# Mutating a minibinder against a Microbulbifer DUF6334 protein

The target is a DUF6334 family protein from Microbulbifer.

Target sequence: MDSYTICNELGRLEDVIGHFLEDDGITEMLISLEFVFEHGRVFQEAIPEFDEISIKALPPDEDCVPVHLGNLEPWSLVLGRGALWVWDLRNHQGYADGLQYSFANTVSDGEIIVQLMVIGSQISVYSVAESHNKWLQPTP

Starting binder: MSEKMVQVRDLNGKVLYEAVVEDDAESYYEFIREAAEKFGIDVEDVDEDPDLDEMVDAILEIFNEAGNPVTVAVGVPR

In silico complex, binder last:
Amino acid sequence: MDSYTICNELGRLEDVIGHFLEDDGITEMLISLEFVFEHGRVFQEAIPEFDEISIKALPPDEDCVPVHLGNLEPWSLVLGRGALWVWDLRNHQGYADGLQYSFANTVSDGEIIVQLMVIGSQISVYSVAESHNKWLQPTP
Amino acid sequence: MSEKMVQVRDLNGKVLYEAVVEDDAESYYEFIREAAEKFGIDVEDVDEDPDLDEMVDAILEIFNEAGNPVTVAVGVPR
């Protein structure tokens, strides 16, 4: 599954499902985010050995607990939008530790930017709005 | 699709330089040379036949050595 397909063929985002590993009975490690689009599903999976994130067509091999995240920010803000851009990020140390999605109905609607980063072998989610100051709230 | 948008960003995410590149070594090499030239960075031993990953690594190394670390973002133009 590549960025062209996501931006041009899958349509609007309908749901987001977090795939969490349990650690000692506690559901706490987000290792894959499933984006449910009108015409297909895409998974962003943490690759813990390399602190990298990768787009995949299938859920993670590990037994994970699926959690519907569509009602929670930032996902509640981007449901019903299509991906306008998907950026593969390489940090200054050379690690492919991030993906950045831009969601919009059209370019003129304004974009909502969501960045996925692998930190500590799990996915951290950051919301970056086109307007200033929205990212002054820390993401836990 | 053979074309990609490549952005050199500062550590705050501001785009410092961007271009559409084709999936060939000449296009990747030219991106390296043009990005370095825009920022006055002299480049000597750049591989003349890079792939995409080698282009990204070269950019990261060049800007790190110049004391201006960056992030590189690769996206597909719409």
């Amino acid at each position: 599954m590549d960025s062209y397909t996501i931006c041009n063929e899958l349509g609007r985002l309908e749901d987001v499902i977090g795939h969490f590993l349990e650690d000692d009975g506690i559901t706490e490690m987000l290792i894959s985010l499933e984006f449910v689009f009108e015409h297909g599903r895409v998974f962003q999976e943490a690759i813990p050995e390399f602190d990298e994130i990768s787009i995949k067509a299938l859920p993670p091999d590990e037994d994970c607990v699926p959690v519907h995240l569509g009602n929670l920010e930032p996902w509640s803000l981007v449901l019903g939008r299509g991906a306008l851009w998907v950026w593969d990020l390489r940090n200054h140390q050379g690690y492919a530790d991030g993906l950045q999605y831009s969601f919009a109905n059209t370019v003129s609607d304004g974009e909502i930017i969501v960045q996925l980063m692998v930190i500590g072998s799990q996915i951290s989610v950051y919301s970056v709005a086109e307007s200033h100051n929205k990212w002054l709230q820390p993401t836990p | 699709m053979s074309e990609k948008m490549v952005q050199v960003r500062d550590l705050n995410g501001k785009v410092l330089y961007e271009a559409v590149v084709e999936d060939d070594a000449e296009s990747y090499y030219e991106f390296i040379r043009e990005a370095a030239e825009k920022f006055g960075i002299d480049v000597e031993d750049v591989d003349e036949d890079p792939d995409l990953d080698e282009m990204v690594d070269a950019i990261l190394e060049i800007f790190n050595e110049a004391g201006n670390p960056v992030t590189v973002a690769v996206g597909v133009p719409r």

None of these binders has been made or assayed, so every structure and binding effect is a prediction.

## Mutant 1

Q: What do R9K in strand 1 and L60R in helix 2 do to the starting binder, the first baseline?

A: Predicted affinity is far lower, and the baseline stays. Binder Arg9 originally hydrogen-bonds to target Gln100, while Leu60 skims target Arg90, Asn91, His92 and Gly94. The mutant cannot be placed reliably. Lysine may miss Gln100, or the new arginine may repel Arg90.

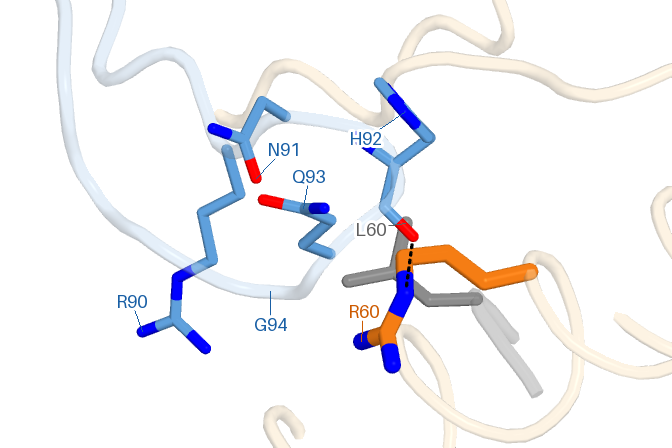
L60R, with the old side chain gray, the new one orange and target residues Arg90 through Gly94 blue. The close-ups each come from a single predicted structure, whose polar contacts are dashed; the discussion ignores those that don't recur across predictions.

## Mutant 2

Q: How does V70S, in the loop before strand 3, fare?

A: It is predicted to diminish binding sharply and is dropped. The backbone hydrogen bond to target His92 survives, so the contacts do not explain the loss. Small, polar serine may support the binder's loop less well than valine.

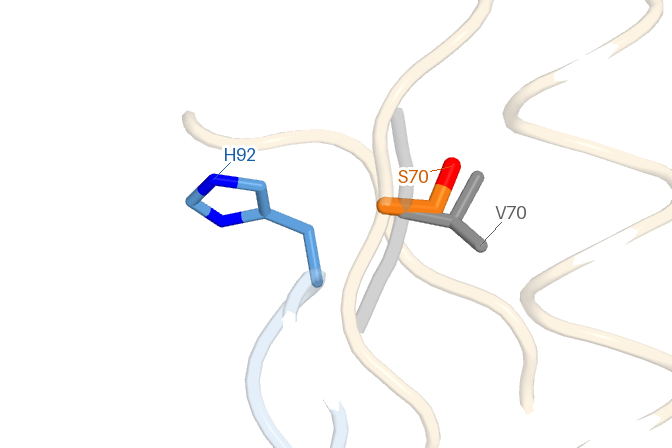
V70S beside target His92.

## Mutant 3

Q: What follows from the loop mutations M1S and L11R?

A: The pair is predicted to boost binding and joins the baseline. Binder position 1 has no lasting target contact before or after. Leu11 rests against target His92, whereas Arg11 finds no regular partner. The contacts leave the gain unexplained, and neither mutation can be credited alone.

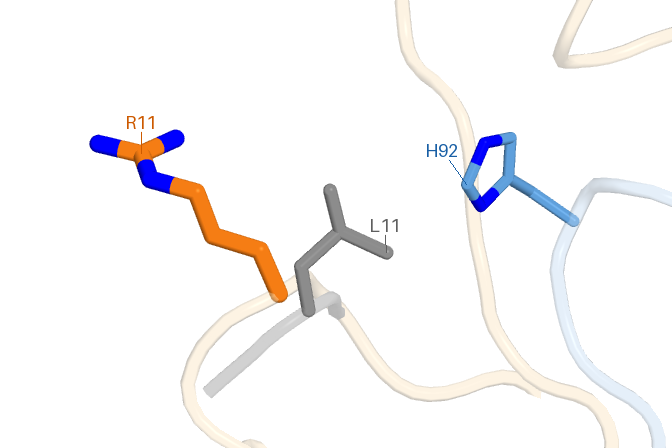
L11R near target His92.

## Mutant 4

Q: What happens with N64W in helix 2 and V74R in strand 3?

A: They are predicted to destabilize the complex severely and are discarded. In the baseline, Asn64 hydrogen-bonds to the backbone of target His92, and Val74 pairs backbones with target Asp88. No dependable arrangement emerges for the mutant. Tryptophan may be too bulky, and arginine may repel target Arg90.

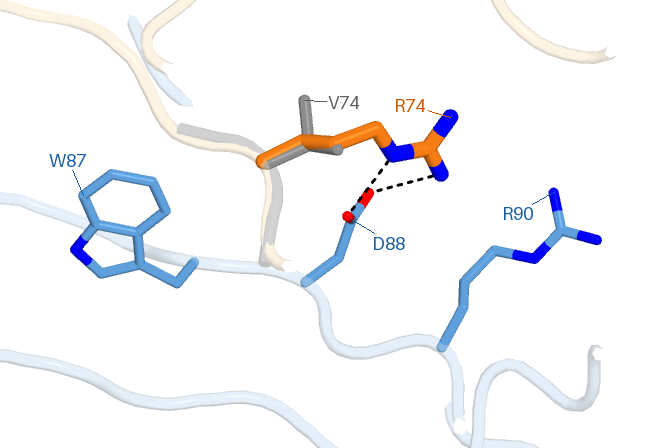
V74R with target Trp87, Asp88 and Arg90.

## Mutant 5

Q: What is the effect of A25G in helix 1 together with V74I?

A: Predicted affinity is essentially unchanged, so the baseline stands. Binder position 25 does not engage the target in either form, and isoleucine, β-branched like valine, keeps the backbone bond to target Asp88. Binder Leu60 gains contact with target Asn91, while Asp57 loses its salt bridge to target Arg90.

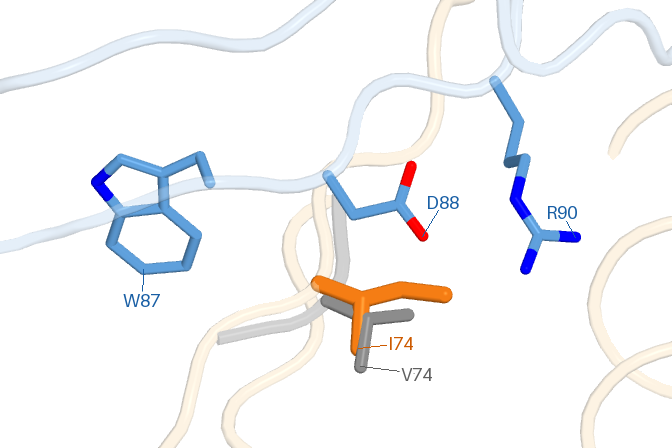
V74I beside target Trp87, Asp88 and Arg90.

## Mutant 6

Q: How does the binder respond to D53P in helix 2 and V72S in strand 3?

A: The combination is predicted to be very damaging and is not kept. Baseline Asp53 forms a salt bridge with target Arg90, whose backbone bonds to that of binder Val72. The mutant's position on the target is uncertain. Proline removes the charge and may distort the helix, while serine may weaken the strand.

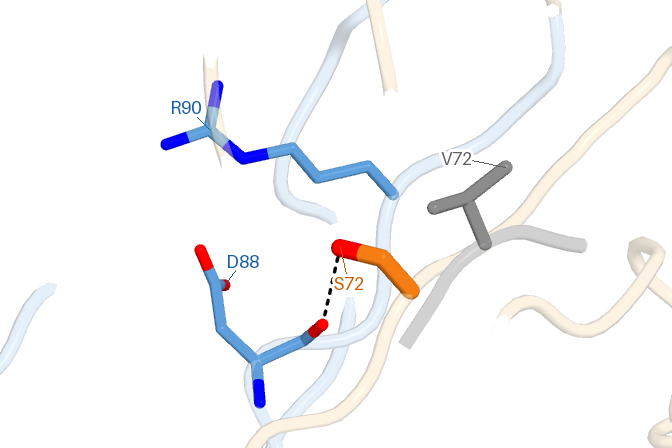
V72S near target Asp88 and Arg90.

## Mutant 7

Q: What about V74L and G75M, neighbors in strand 3?

A: Predicted affinity falls steeply, leaving the baseline in place. Binder Val74 bonds to the backbone of target Asp88, and Gly75 grazes target Trp85, Val86 and Trp87. With both replaced, no convincing complex forms. Methionine may not fit where glycine sits, though leucine could also contribute.

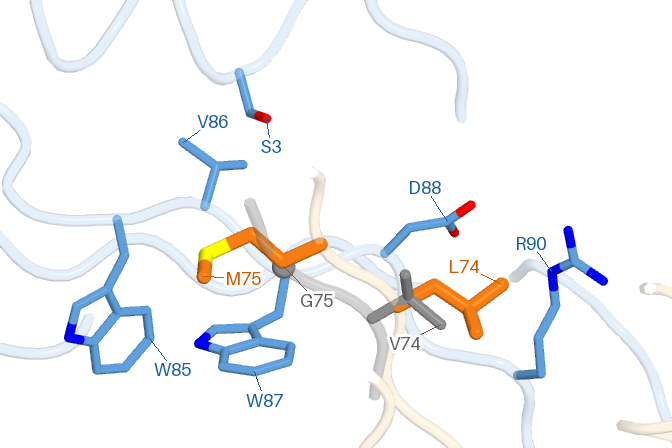
V74L and G75M with target Ser3, Trp85 through Asp88, and Arg90.

## Mutant 8

Q: What does M5L do in strand 1?

A: It is predicted to diminish binding and is set aside. Leucine still lies against target Trp85 and Trp87, and binder Pro77 gains contact with Trp85. The contacts show no clear cause, but flexible methionine may fit the two rings better.

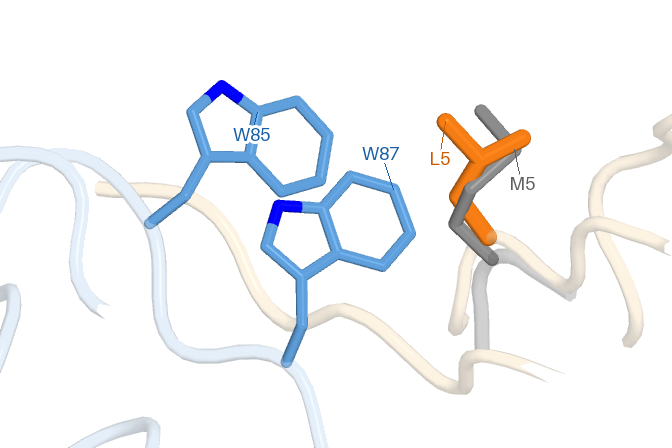
M5L with target Trp85 and Trp87.

## Mutant 9

Q: How does R9Y affect the complex?

A: It is predicted to destabilize the complex greatly, so Arg9 stays. Arginine's hydrogen bond to target Gln100 gives way to a model with no trustworthy binding mode. A rigid, neutral ring probably cannot reproduce that long, charged donor.

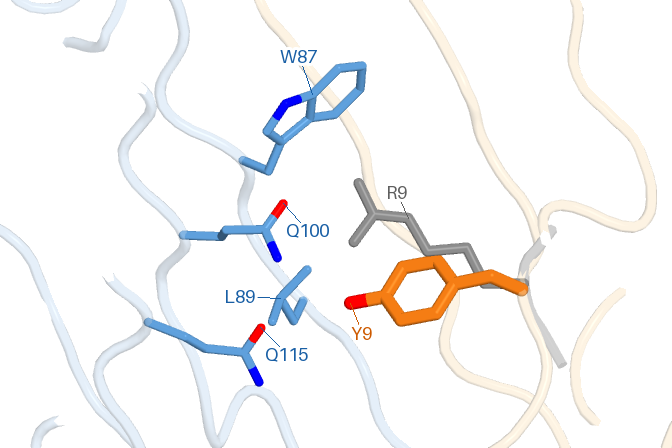
R9Y laid onto the baseline pose, with target Trp87, Leu89, Gln100 and Gln115.

## Mutant 10

Q: What comes of adding two aromatics, T71Y and G75F, to strand 3?

A: Predicted affinity is much lower, and both are dropped. Baseline Thr71 only brushes target Leu89 through Asn91, as Gly75 does target Trp85 through Trp87. The mutant has no well-defined placement, perhaps because the rings obstruct close strand pairing.

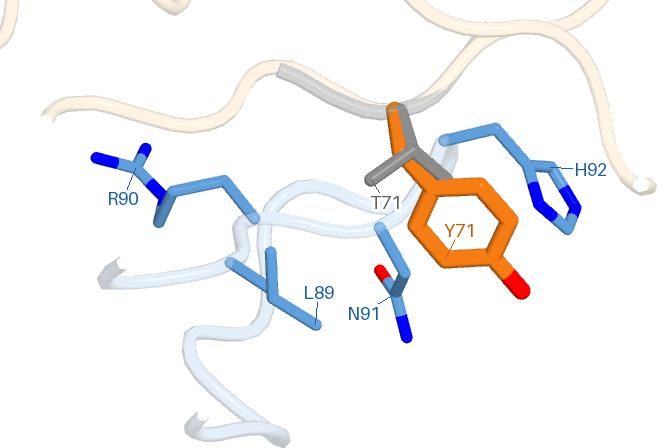
T71Y overlaid on the baseline pose, with target Leu89 through His92.

## Mutant 11

Q: How do V72Y and G75M behave together?

A: They are predicted to be highly damaging, and the baseline holds. Binder Val72 normally pairs with the backbone of target Arg90, with Gly75 near target Val86, but the mutant's contacts cannot be assigned reliably. Every mutant that enlarges Gly75 fares badly, suggesting limited room, although none changes it alone.

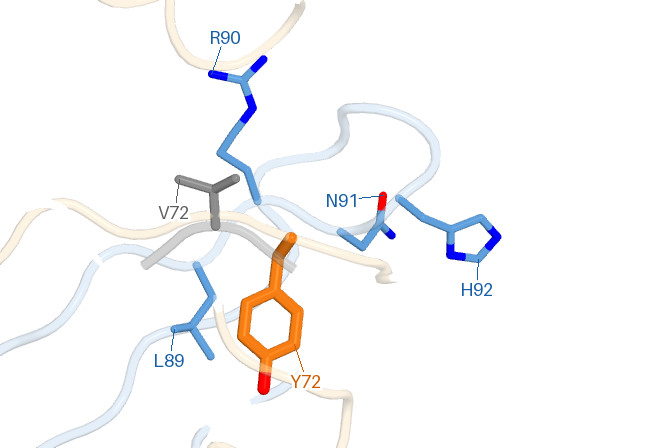
V72Y superimposed on the baseline pose, with target Leu89 through His92.

## Mutant 12

Q: What do V74E and V76L bring to strand 3?

A: Predicted affinity is lower, so neither is kept. Binder Glu74 retains the backbone bond to target Asp88 and gains a salt bridge to target Arg90, but sits near Asp88's negative charge. Leu76 adds target Cys7 to valine's partners, Ser3 and Tyr4, while binder Met5 loses target Trp85. Repulsion and lost packing may outweigh the additions.

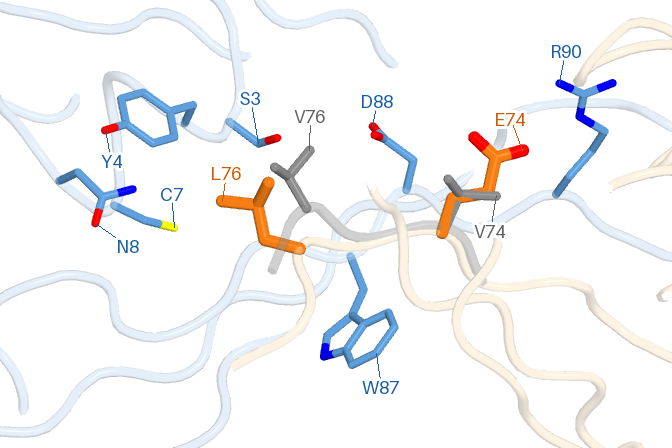
V76L and V74E with target residues including Ser3, Tyr4, Cys7, Asp88 and Arg90.

## Mutant 13

Q: What happens when R9V shortens binder position 9?

A: The mutation is predicted to diminish binding greatly and is rejected. Valine loses the hydrogen bond to target Gln100 and finds no replacement. Binder Thr71 and Pro77 gain packing with target Leu89 and Trp85, and Val76 gains a backbone bond to target Val86, but these apparently cannot make up for arginine.

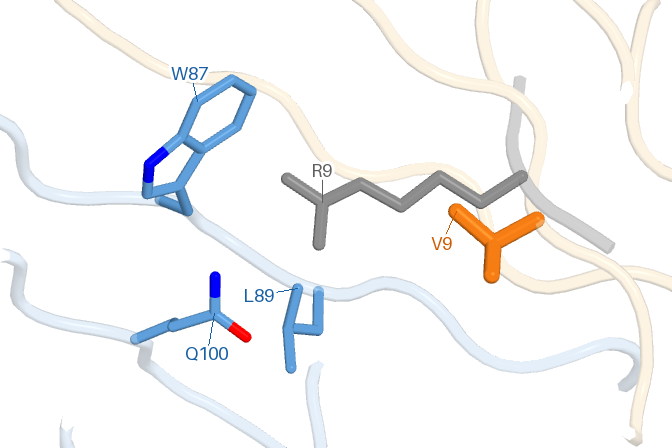
R9V near target Trp87, Leu89 and Gln100.

## Mutant 14

Q: How does T71F fare by itself?

A: It is predicted to destabilize the complex strongly, so Thr71 remains. Phenylalanine turns a glancing touch into packing against target Asn91, and binder Leu60 settles against target Arg90 through His92. However, binder Asn64, Pro69 and Val70 lose their hydrogen bonds or packing with His92, suggesting that the ring displaces this end of the interface.

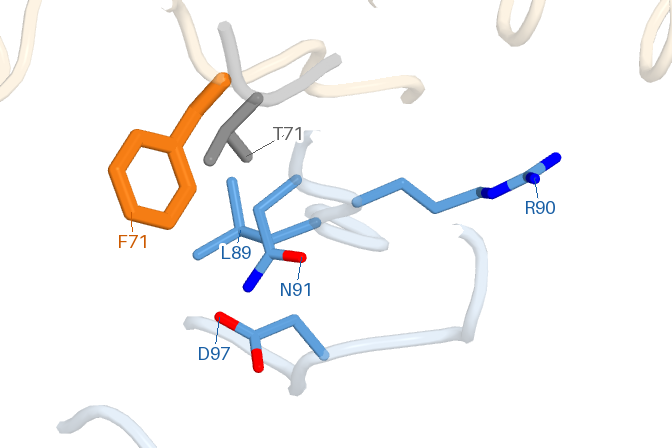
T71F with target Leu89, Arg90, Asn91 and Asp97.

## Mutant 15

Q: What does P77R do at the end of strand 3?

A: It is predicted to stabilize the complex and enters the baseline. Proline only grazes target Tyr4 and Trp85, whereas arginine lies against Leu84 and Trp85. Binder Val76 and Arg78 gain backbone hydrogen bonds to target Val86 and Leu84, respectively. Removing proline's constraint probably lets the strand pairing extend, while arginine's long aliphatic stem suits the nonpolar surface.

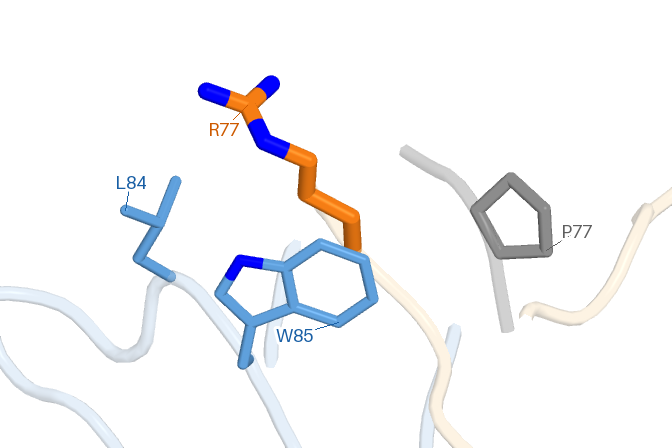
P77R beside target Leu84 and Trp85.

## Mutant 16

Q: What results from Q7L in strand 1 with the loop mutation V70A?

A: Predicted affinity is lower, and the baseline is retained. Leu7 keeps glutamine's contact with target Trp87, but Ala70 loses the backbone bond to target His92. Binder Asn64 and Pro69 also release His92, and Asp57 loses its salt bridge to target Arg90. A loosened loop is plausible, though the mutations are not separated.

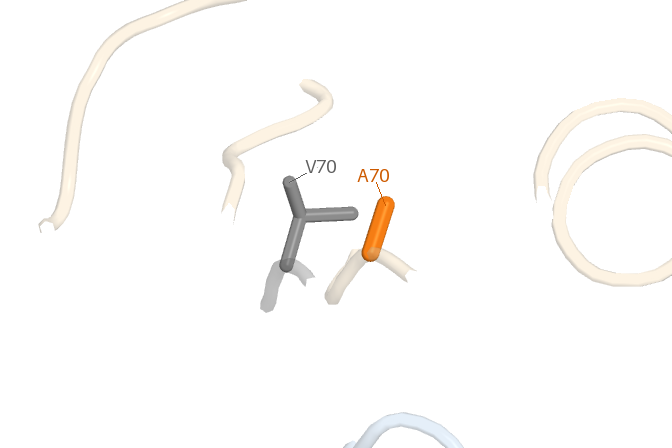
V70A, with no target residue close enough to draw.

## Mutant 17

Q: How does N64S combine with V74I?

A: The pair is predicted to be tolerated, with little change, and is not adopted. Ile74 preserves the backbone bond to target Asp88. Ser64 loses asparagine's bond to target His92, and binder Asp57 loses its bridge to target Arg90, so those two interactions appear dispensable here.

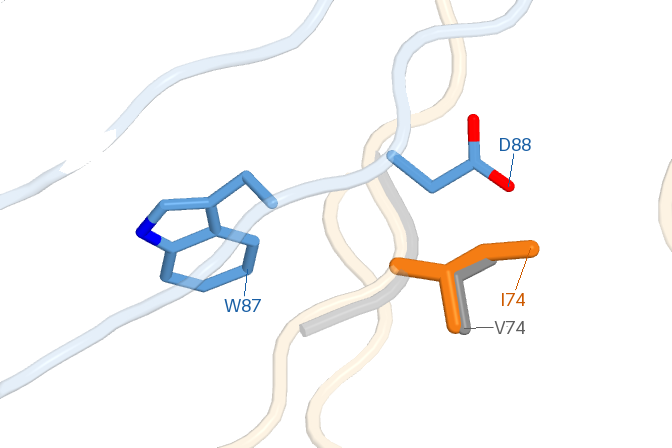
V74I next to target Trp87 and Asp88.

## Mutant 18

Q: What is the effect of two acidic mutations, N64D in helix 2 and A73E in strand 3?

A: They are predicted to diminish binding severely and are discarded. The binder adopts a different pose, and Asp64 lacks the bond to target His92. Ala73 rests on target Trp87, but Glu73 instead meets target Leu89 and Asn91, close to the like charge of target Asp97. Glutamate's size and charge may drive the shift, though N64D could share responsibility.

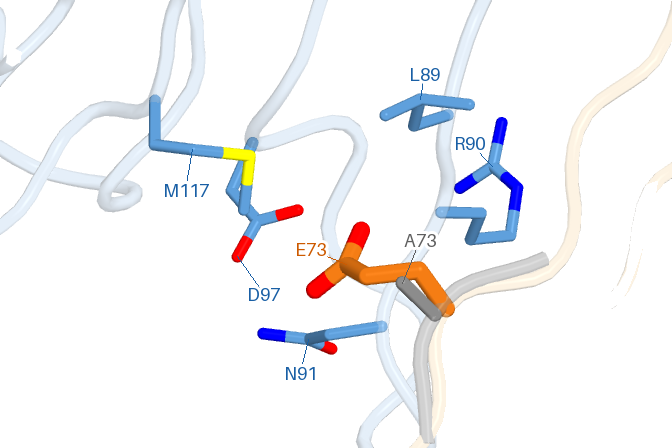
A73E, with the old binder laid onto the new pose, near target Leu89, Arg90, Asn91, Asp97 and Met117.

## What the predictions favor

The best design is mutant 15, carrying M1S, L11R and P77R. Its predicted affinity is far higher than the starting binder's, and its interface is modelled with confidence.

Final binder: SSEKMVQVRDRNGKVLYEAVVEDDAESYYEFIREAAEKFGIDVEDVDEDPDLDEMVDAILEIFNEAGNPVTVAVGVRR

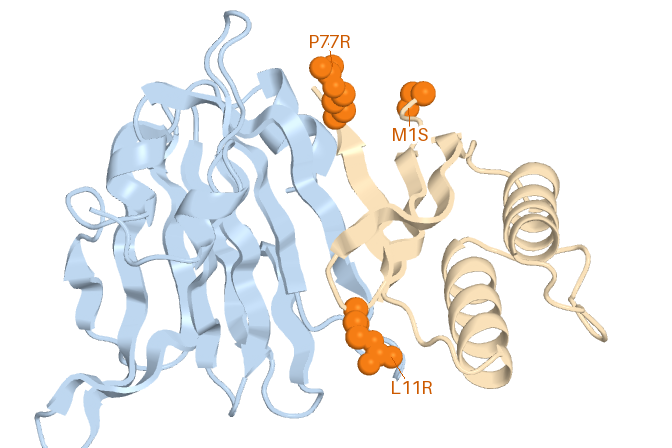
The final complex, with the target pale blue, the binder pale orange and side chains that differ from the start as orange spheres.

The predictions favor a binder strand that pairs along the target's backbone: binder Val70, Val72, Val74, Val76 and Arg78 bond to target His92, Arg90, Asp88, Val86 and Leu84, respectively. Valine suits binder positions 70 and 72, and valine or isoleucine suits 74. Compact residues appear preferable at 71, 73 and 75, while arginine at 77 covers target Leu84 and Trp85.

Around that strand, the models prefer binder Arg9 as a donor to target Gln100 and flexible Met5 against target Trp85 and Trp87. Acidic binder residues Asp53 and Asp57 complement target Arg90, although the Asp57 bridge seems optional.

The predictions argue against replacing binder Arg9, crowding the middle of the strand, shrinking Val70, keeping proline at 77, or placing acids near target Asp88 and Asp97. Several of these lessons rest on paired mutations and remain tentative.